Minibinder variants against the rRNA methyltransferase RsmD

The target is 16S rRNA (guanine(966)-N(2))-methyltransferase RsmD from Planctomycetota.

Target sequence: MKRKSSRENAKADRLPRGRTRHSTVTELKIIGGKFRGSKLNYAGDQRVRPMKHRVREAIFNLLGTEVENKHIFDLFAGTGALGLEALSRGAAQATFIERHFPTARVIQKNVDQLDVGQSTEIIRADTFFWVEHRLEATDSPWMVFCCPPYDFYVQRQSQVLSLVQTMMERAVDQSVVCVESDERFNFGLLPEPDSWDVRNYAPAVVGIWRKEIAGA

Starting minibinder, 91 residues: GEVEVLLKAEIPAKKKNYNLILEKIYDALKDYLDDEEMDEVVNKSFLIFADGLKDGTTYEPIEADFKDVLVVIYFKVINGILHLEVEVTEK

Backbone model:
């Protein structure tokens, strides 16, 4: 006999939604590169809020051709849209980290649909644990997307800052770190705070850090 | 309570199957564990995978002692096949 948590709400008969899903569905699509226009699968349960199209577009406009030949780390992958966009634009490979198993299955579906399995790794793990214990330095330049749920910058701030610092320290020359938060986060708390290009796309705020080439 | 075996599976012990192994562990335990408890089990499974699953190895079991349940997971590799067993004991 199986035993469930006493908090289990098994009667989930139906939950009024308040709005029709057909009239409010925004398609999640690859914006540019070789998969431009491809539709991405998107979990409809609202647990994962995808980054808005205009913010994702703005980020990749700022990054330009820097994405080419990078090893992408999509640290809080959600739908995988950032890492898949980067692959479309010429990234060499992408590592997606997503702790929520149903959400990670959607990333896998998108990877299969785009036929990029040879260039991807999907890791079902807590990002903070994985970075602390499994991240290995490489000789390849990285492009890191650190785009957790915005509440992490309030509720888990020290862990987010430590994560960002680890990625900055372990990355080689020509690596890029991209951070997304809302206006509650003080970007002055980031490591090397004066080195970030910070842009406001309310409610999103984006920071981009580029590792300097040694020996100028 | 009594030990209940939730999963017995045989999966080729190759890196390409590590995500499948985690999916099976997740599916076995999802009705017993909350998100934080599941994260702990998954993190401990990554420690087992750290140097790759090696043929002929019996790994130390994962033991996770939670408020309402004790979880034990066995990993044993025989002839390139992982023998995976997930057990729970209710409290």
């Amino acid at each position: 006999m199986k035993r469930k948590s006493s908090r289990e709400n098994a009667k989930a008969d139906r939950l009024p939604r308040g709005r029709t899903r057909h009239s409010t569905v925004t398609e999640l699509k690859i914006i540019g590169g070789k998969f431009r226009g491809s539709k991405l699968n998107y979990a409809g349960d609202q647990r994962v809020r995808p980054m808005k199209h205009r913010v994702r577009e703005a980020i990749f406009n700022l990054l330009g051709t820097e994405v080419e030949n990078k090893h992408i780390f999509d640290l809080f992958a959600g739908t995988g849209a950032l890492g898949l966009e980067a692959l479309s634009r010429g990234a060499a490979q992408a590592t997606f980290i997503e702790r929520h198993f149903p959400t990670a299955r959607v990333i896998q579906k998108n990877v299969d649909q785009l036929d990029v399995g040879q260039s991807t790794e999907i890791i079902r793990a807590d990002t903070f644990f994985w970075v602390e214990h499994r991240l290995e330095a490489t000789d390849s330049p990285w492009m890191v997307f650190c785009c957790p749920p915005y509440d992490f910058y309030v509720q888990r701030q020290s862990q987010v800052l430590s994560l960002v610092q680890t990625m900055m320290e372990r990355a080689v020359d020509q690596s890029v770190v991209c951070v997304e938060s809302d206006e509650r986060f003080n970007f002055g708390l980031l490591p090397e705070p004066d080195s970030w290009d910070v842009r406001n796309y309310a409610p999103a705020v984006v920071g981009i850090w580029r590792k300097e080439i040694a020996g100028a | 309570g009594e030990v209940e075996v939730l999963l017995k599976a045989e999966i080729p012990a190759k890196k390409k199957n590590y995500n499948l192994i985690l999916e099976k562990i997740y599916d076995a335990l999802k009705d017993y564990l909350d998100d934080e408890e599941m994260d702990e089990v998954v993190n401990k499974s990554f420690l087992i995978f750290a140097d790759g699953l090696k043929d002929g190895t019996t790994y130390e079991p994962i033991e996770a002692d939670f408020k309402d349940v004790l979880v034990v997971i066995y990993f044993k590799v025989i002839n390139g096949i992982l023998h995976l067993e997930v057990e729970v004991t209710e409290k």

The site combines aromatic target residues, including F101 and F129, with the arginines R99, R105 and R124. From binder helix 1, L22, E23 and Y26 lie against target F101, E23 and D27 form salt bridges with target R105, and N19 hydrogen-bonds to the backbone of target I122. From binder helix 2, V42 also meets target F101, F46 covers target residues I123 to A125, and N43 and L47 rest on target F129. All structures and binding outcomes here are computational estimates, and none has been measured.

1. After N43->W in helix 2, the binder is predicted to lose affinity relative to the starting design. Binder N43 rests against target F129, whereas the mutant cannot be placed reliably on the target. The indole may be too bulky for the space, though there are no dependable contacts to confirm this. The starting sequence remains the working design.

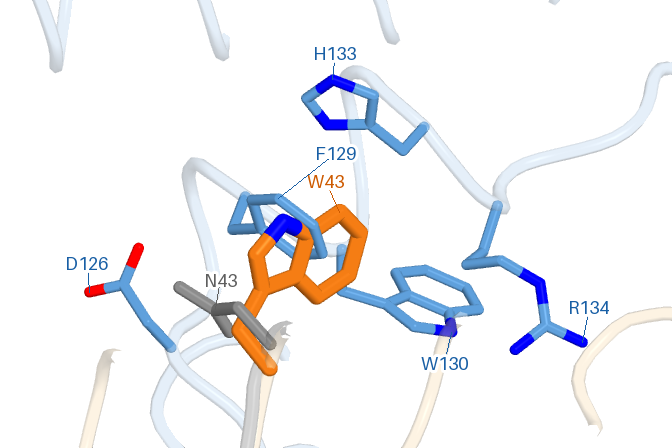
N43->W laid onto the earlier pose, with the old side chain in gray, the new one in orange, and target D126, F129, W130, H133 and R134 in blue. The close-ups each come from a single predicted structure, whose polar contacts are dashed; a bond that most other predictions lack is treated as absent in the text.

2. The predicted effect of Y18->E, in helix 1, is to strengthen binding greatly. The tyrosine has no stable partner, while the glutamate forms a salt bridge with target R134, and this new charge pair probably drives the gain. Other contacts also change: binder F46 trades target I123 and R124 for W130, binder Y26 and K30 approach target R105, and binder Y32 leaves target K2. E18 is carried into the working design.

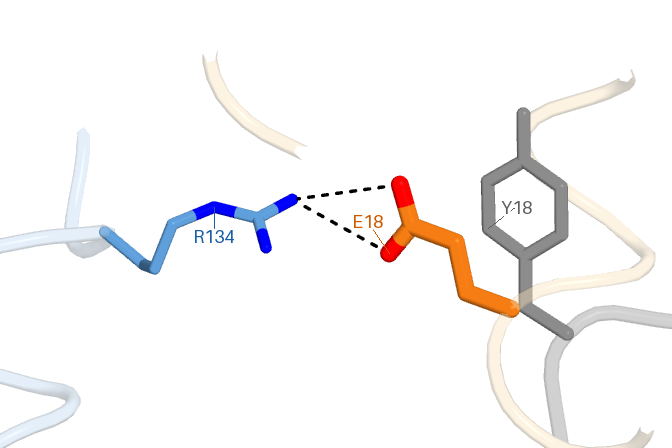
Y18->E beside target R134.

3. The N43->L mutant, built from the working design, is modelled as a far weaker binder. Leucine touches target F129 just as asparagine does. Elsewhere, binder F49 gains a backbone hydrogen bond with target R134, while binder N19 and D39 draw away from target R124 and D126, respectively. These changes do not readily explain so large a loss. Since leucine is close to asparagine in size, the shape or polarity of the amide may matter. N43 stays.

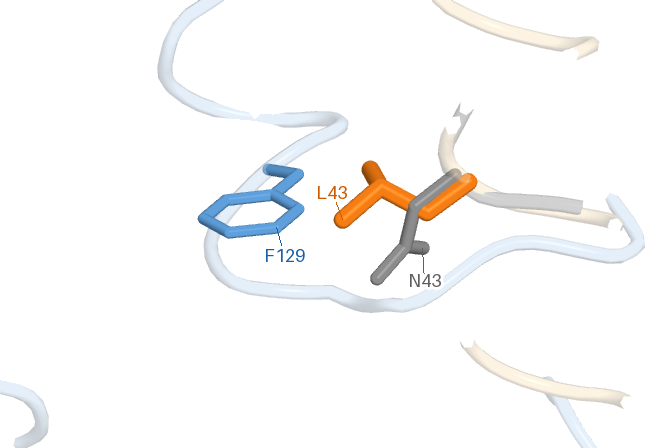
N43->L with target F129, the old binder laid onto the new pose.

4. After D39->T in helix 2, the binder is expected to gain affinity over the working design. The aspartate forms a salt bridge with target R99 but also sits near the negative charge of target D126. Threonine hydrogen-bonds to the same arginine and lies against target D126, which suggests that a neutral hydroxyl keeps a useful polar contact while relieving repulsion. A salt bridge between binder E90 and target R3 is lost. T39 joins E18 in the working design.

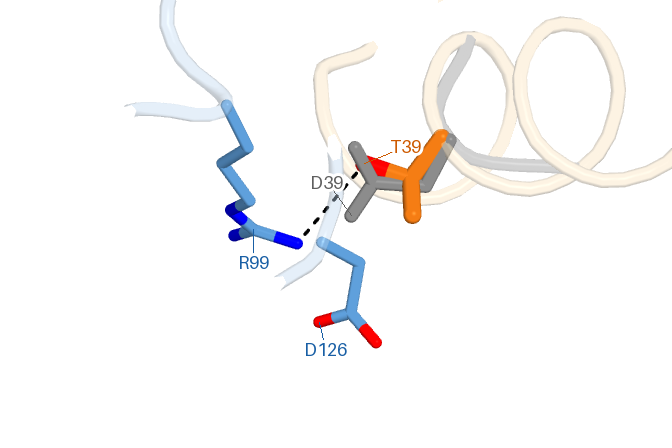
D39->T with target R99 and D126.

5. What E18->G does to predicted binding is weaken it sharply. Glycine gives up the salt bridge with target R134 and makes no lasting contact of its own. The binder shifts, bringing its A50 and D51 to that arginine and moving its F46 off target A125. The substitute contacts apparently fail to compensate, and glycine may also destabilize helix 1. E18 is retained.

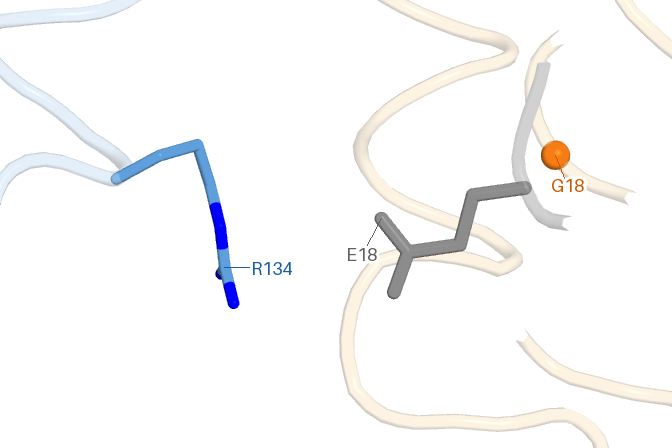
E18->G beside target R134.

6. Against the working design, the E36->M mutant is the weaker binder by computation. Binder E36, in helix 2, forms a salt bridge with target R99, and methionine finds no consistent partner. A long nonpolar chain cannot replace a carboxylate in a charge pair, which is the likely reason for the loss. The edit is dropped.

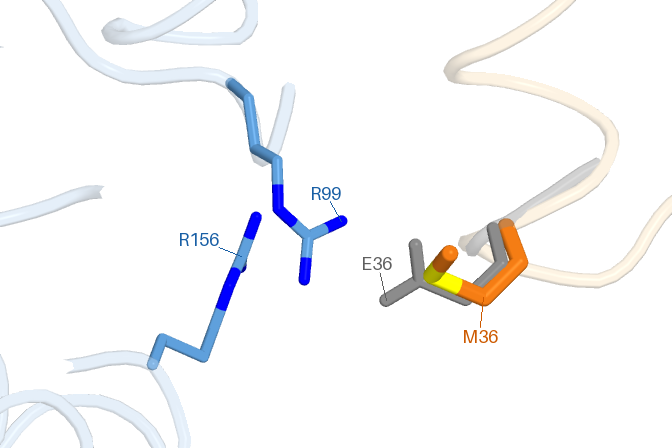
E36->M with target R99 and R156.

7. After N43->W, now made alongside E18 and T39, the binder shows a large predicted loss in affinity. The asparagine contacts target F129 in the working design, and the tryptophan mutant again has no trustworthy bound arrangement. The same behavior in two backgrounds suggests that this part of helix 2 cannot accommodate the large ring. The working design keeps N43.

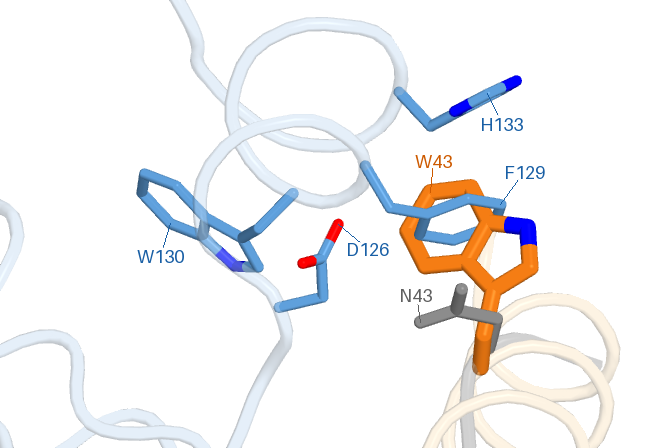
N43->W laid onto the earlier pose, with target D126, F129, W130 and H133.

8. The modelled effect of E23->K, in helix 1, is to weaken binding greatly. Binder E23 forms salt bridges with target R105 and R124 while lying against target F101. Lysine loses these interactions and puts a positive charge near target R105, probably turning attraction into repulsion. Binder Y26 also parts from target R105, and binder F46 from target W130. The edit is not kept.

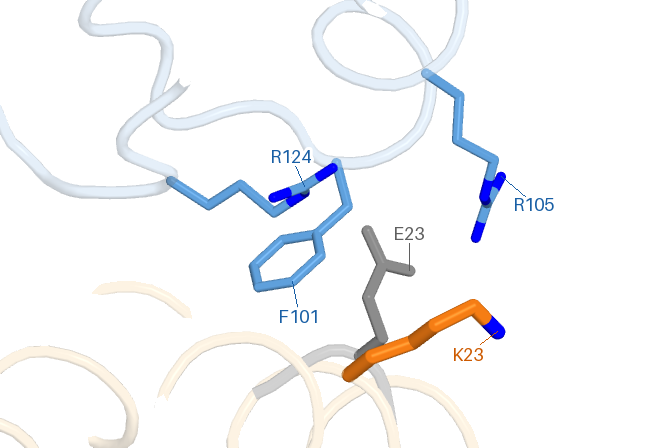
E23->K with target F101, R105 and R124.

9. The E23->V mutant is predicted to bind more weakly than the working design. Valine still touches target F101 but cannot pair with target R105 or R124, and binder Y26 again loses its contact with target R105. The penalty is smaller than with lysine, plausibly because valine preserves some nonpolar contact and brings no repelling charge. E23 stays.

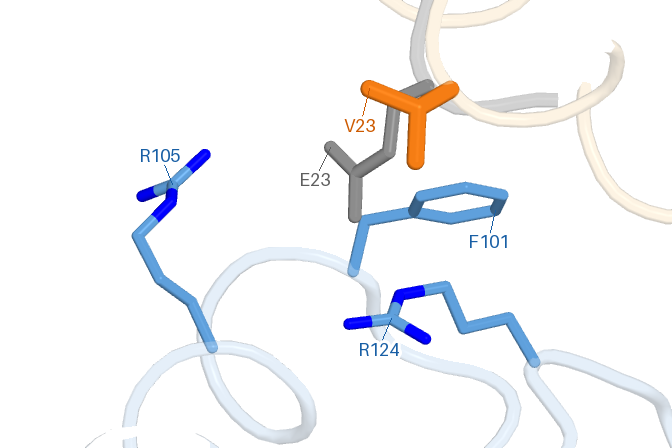
E23->V with target F101, R105 and R124.

10. After E18->N, computed affinity falls far below that of the working design. Asparagine makes no persistent contact in place of the salt bridge with target R134. The binder moves, and its F46 also loses touch with that arginine. Tyrosine, glycine and asparagine all fare much worse than glutamate here, so polarity alone seems insufficient, and charge and reach probably both matter. E18 is retained.

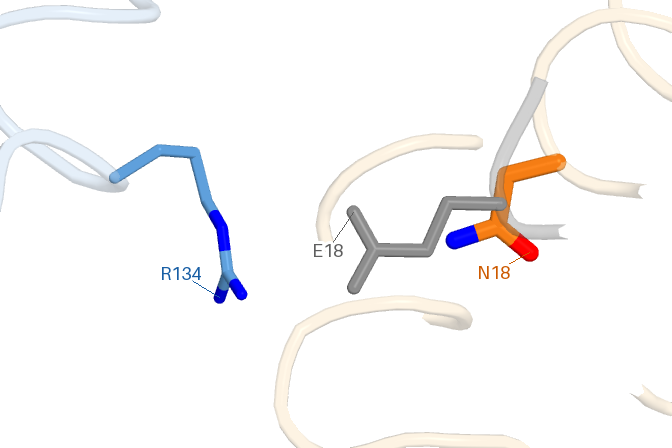
E18->N beside target R134.

11. The D68->H edit leaves predicted binding about as it is. Position 68 lies in a binder loop, where neither aspartate nor histidine engages the target consistently. Removing a negative charge appears to cost little when that charge has no partner. The working design keeps D68.

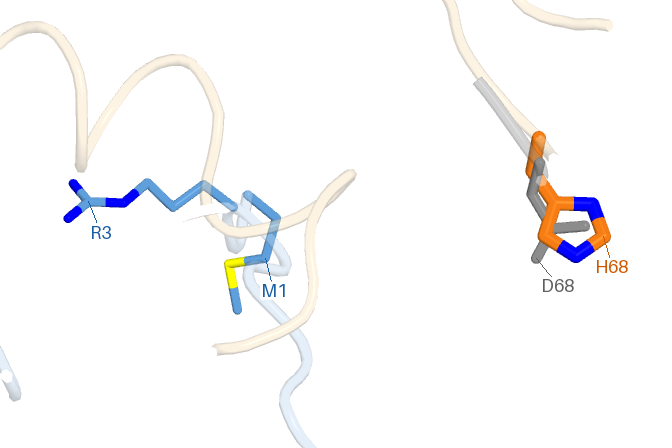
D68->H with target M1 and R3.

12. The E36->A mutant is expected to be a weaker binder than the working design. Alanine removes the salt bridge with target R99 and supplies no stable contact in return. Alanine and methionine both suit helices but differ widely in size, so their shared loss points to the missing carboxylate. E36 stays.

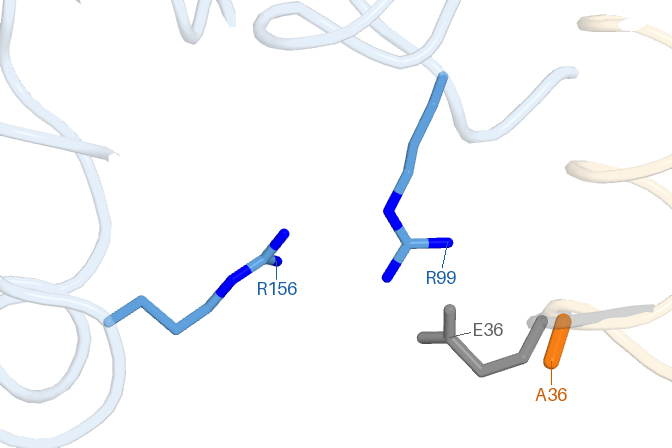
E36->A with target R99 and R156.

13. After F46->M in helix 2, modelled affinity is roughly level with that of the working design. The phenylalanine ring contacts target R124, A125, W130 and R134. Methionine keeps only the last of these partners and adds a backbone hydrogen bond with it. That bond may offset the lost packing, or the ring may contribute less than its many neighbors suggest. F46 is kept.

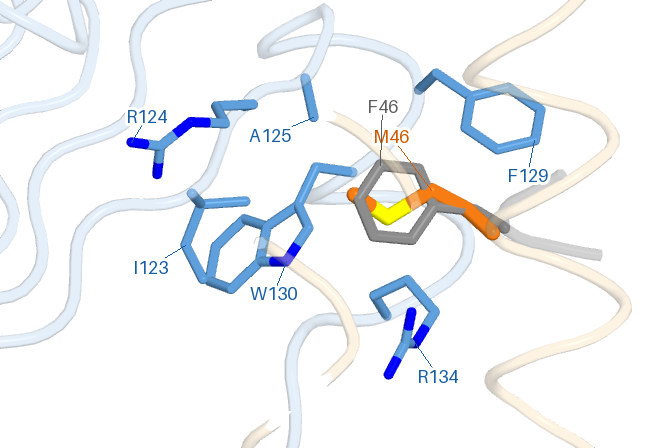
F46->M with target I123, R124, A125, F129, W130 and R134.

14. The D31->E edit has essentially no effect on computed binding. Binder D31, in helix 1, only grazes target K2, and the longer glutamate holds no regular contact. The charge is conserved and there is little interaction to lose, which fits the outcome. The edit is not carried forward.

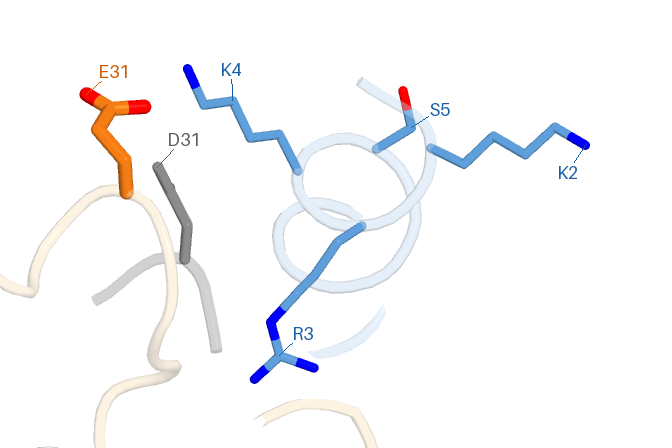
D31->E with target K2, R3, K4 and S5.

15. The E90->I mutant is predicted to be neither clearly stronger nor weaker than the working design. Binder E90, in strand 4, has no steady partner in this background, and isoleucine gains none. The binder's placement shifts, but this side chain seems to contribute little whether it is charged or nonpolar. E90 remains.

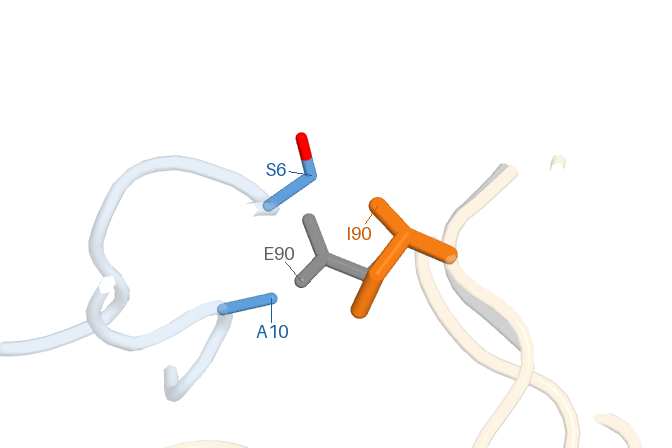
E90->I with target S6 and A10, the old binder laid onto the new pose.

16. After D27->E in helix 1, the binder is expected to show about the same affinity as the working design. Both aspartate and glutamate form a salt bridge with target R105. The flexible arginine presumably accommodates the extra methylene, so either acid can serve. The working design keeps D27.

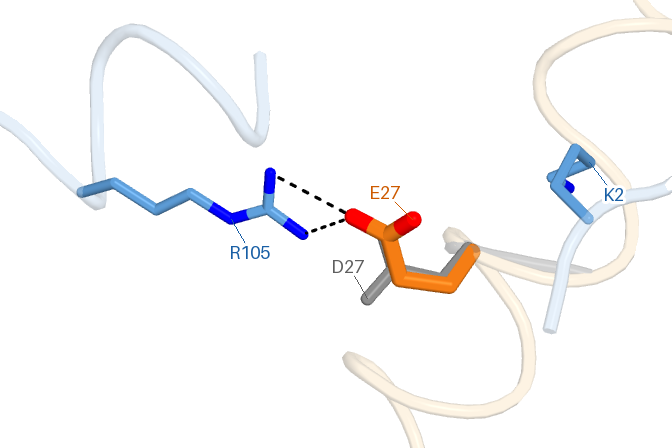
D27->E with target K2 and R105, the old binder laid onto the new pose.

17. The D68->S edit leaves modelled binding much as it was. Serine, like the aspartate it replaces, makes no sustained contact with the target. Together with the histidine mutant, this suggests that the loop position is insensitive to size and charge. The edit is set aside.

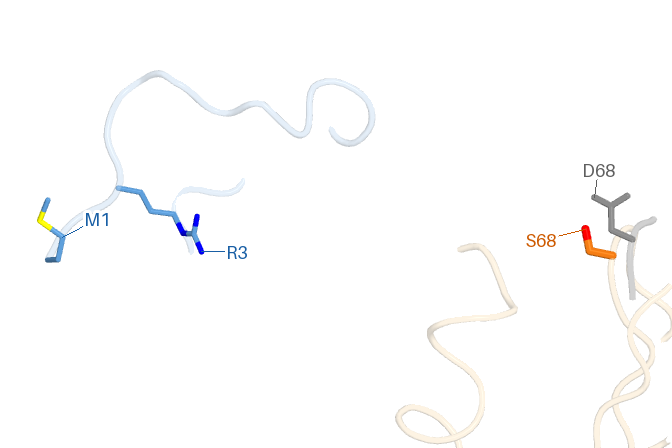
D68->S with target M1 and R3.

18. Built from the working design, the E23->G mutant is by prediction a far weaker binder. The salt bridges with target R105 and R124 disappear, and glycine only brushes target F101 and R105. The loss exceeds that with valine, probably because glycine gives up nonpolar contact as well as charge and may loosen helix 1. E23 is retained.

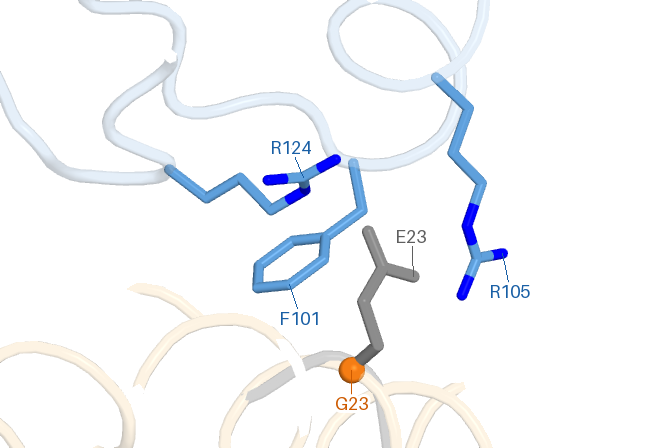
E23->G with target F101, R105 and R124.

The best design of the series is mutant 4, which carries Y18->E and D39->T. Its predicted binding is far better than that of the starting design, and its interface is modelled with confidence.

Final sequence: GEVEVLLKAEIPAKKKNENLILEKIYDALKDYLDDEEMTEVVNKSFLIFADGLKDGTTYEPIEADFKDVLVVIYFKVINGILHLEVEVTEK

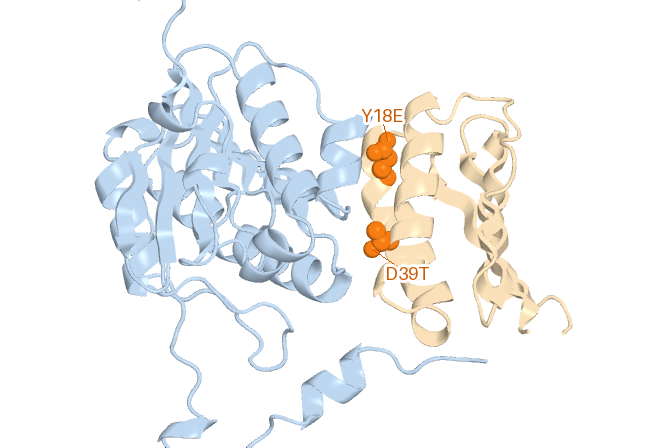
The whole final complex, with the target in pale blue, the binder in pale orange, and the side chains from Y18->E and D39->T as orange spheres.

The predictions favor a binder that places acidic side chains against the target's arginines, around a patch of nonpolar contacts. On helix 1, they favor glutamate at position 18 for target R134 and glutamate at position 23 for target R105, R124 and F101, while position 27 accepts either acid. On helix 2, they favor glutamate at position 36 for target R99. At binder position 39, neutral threonine is preferred to aspartate, probably because target D126 lies close by. At binder position 43, against target F129, asparagine is preferred to both leucine and tryptophan.

Binder L22, Y26 and V42 cover target F101, and binder L47 meets target F129 and H133, though no mutant tests these positions. Binder position 46 accepts phenylalanine or methionine, and the edits at binder positions 31, 68 and 90 make little predicted difference. The changes to avoid, by these predictions, are removing the acid at binder position 18, 23 or 36, placing a positive charge at position 23, and putting a bulky hydrophobic side chain at position 43.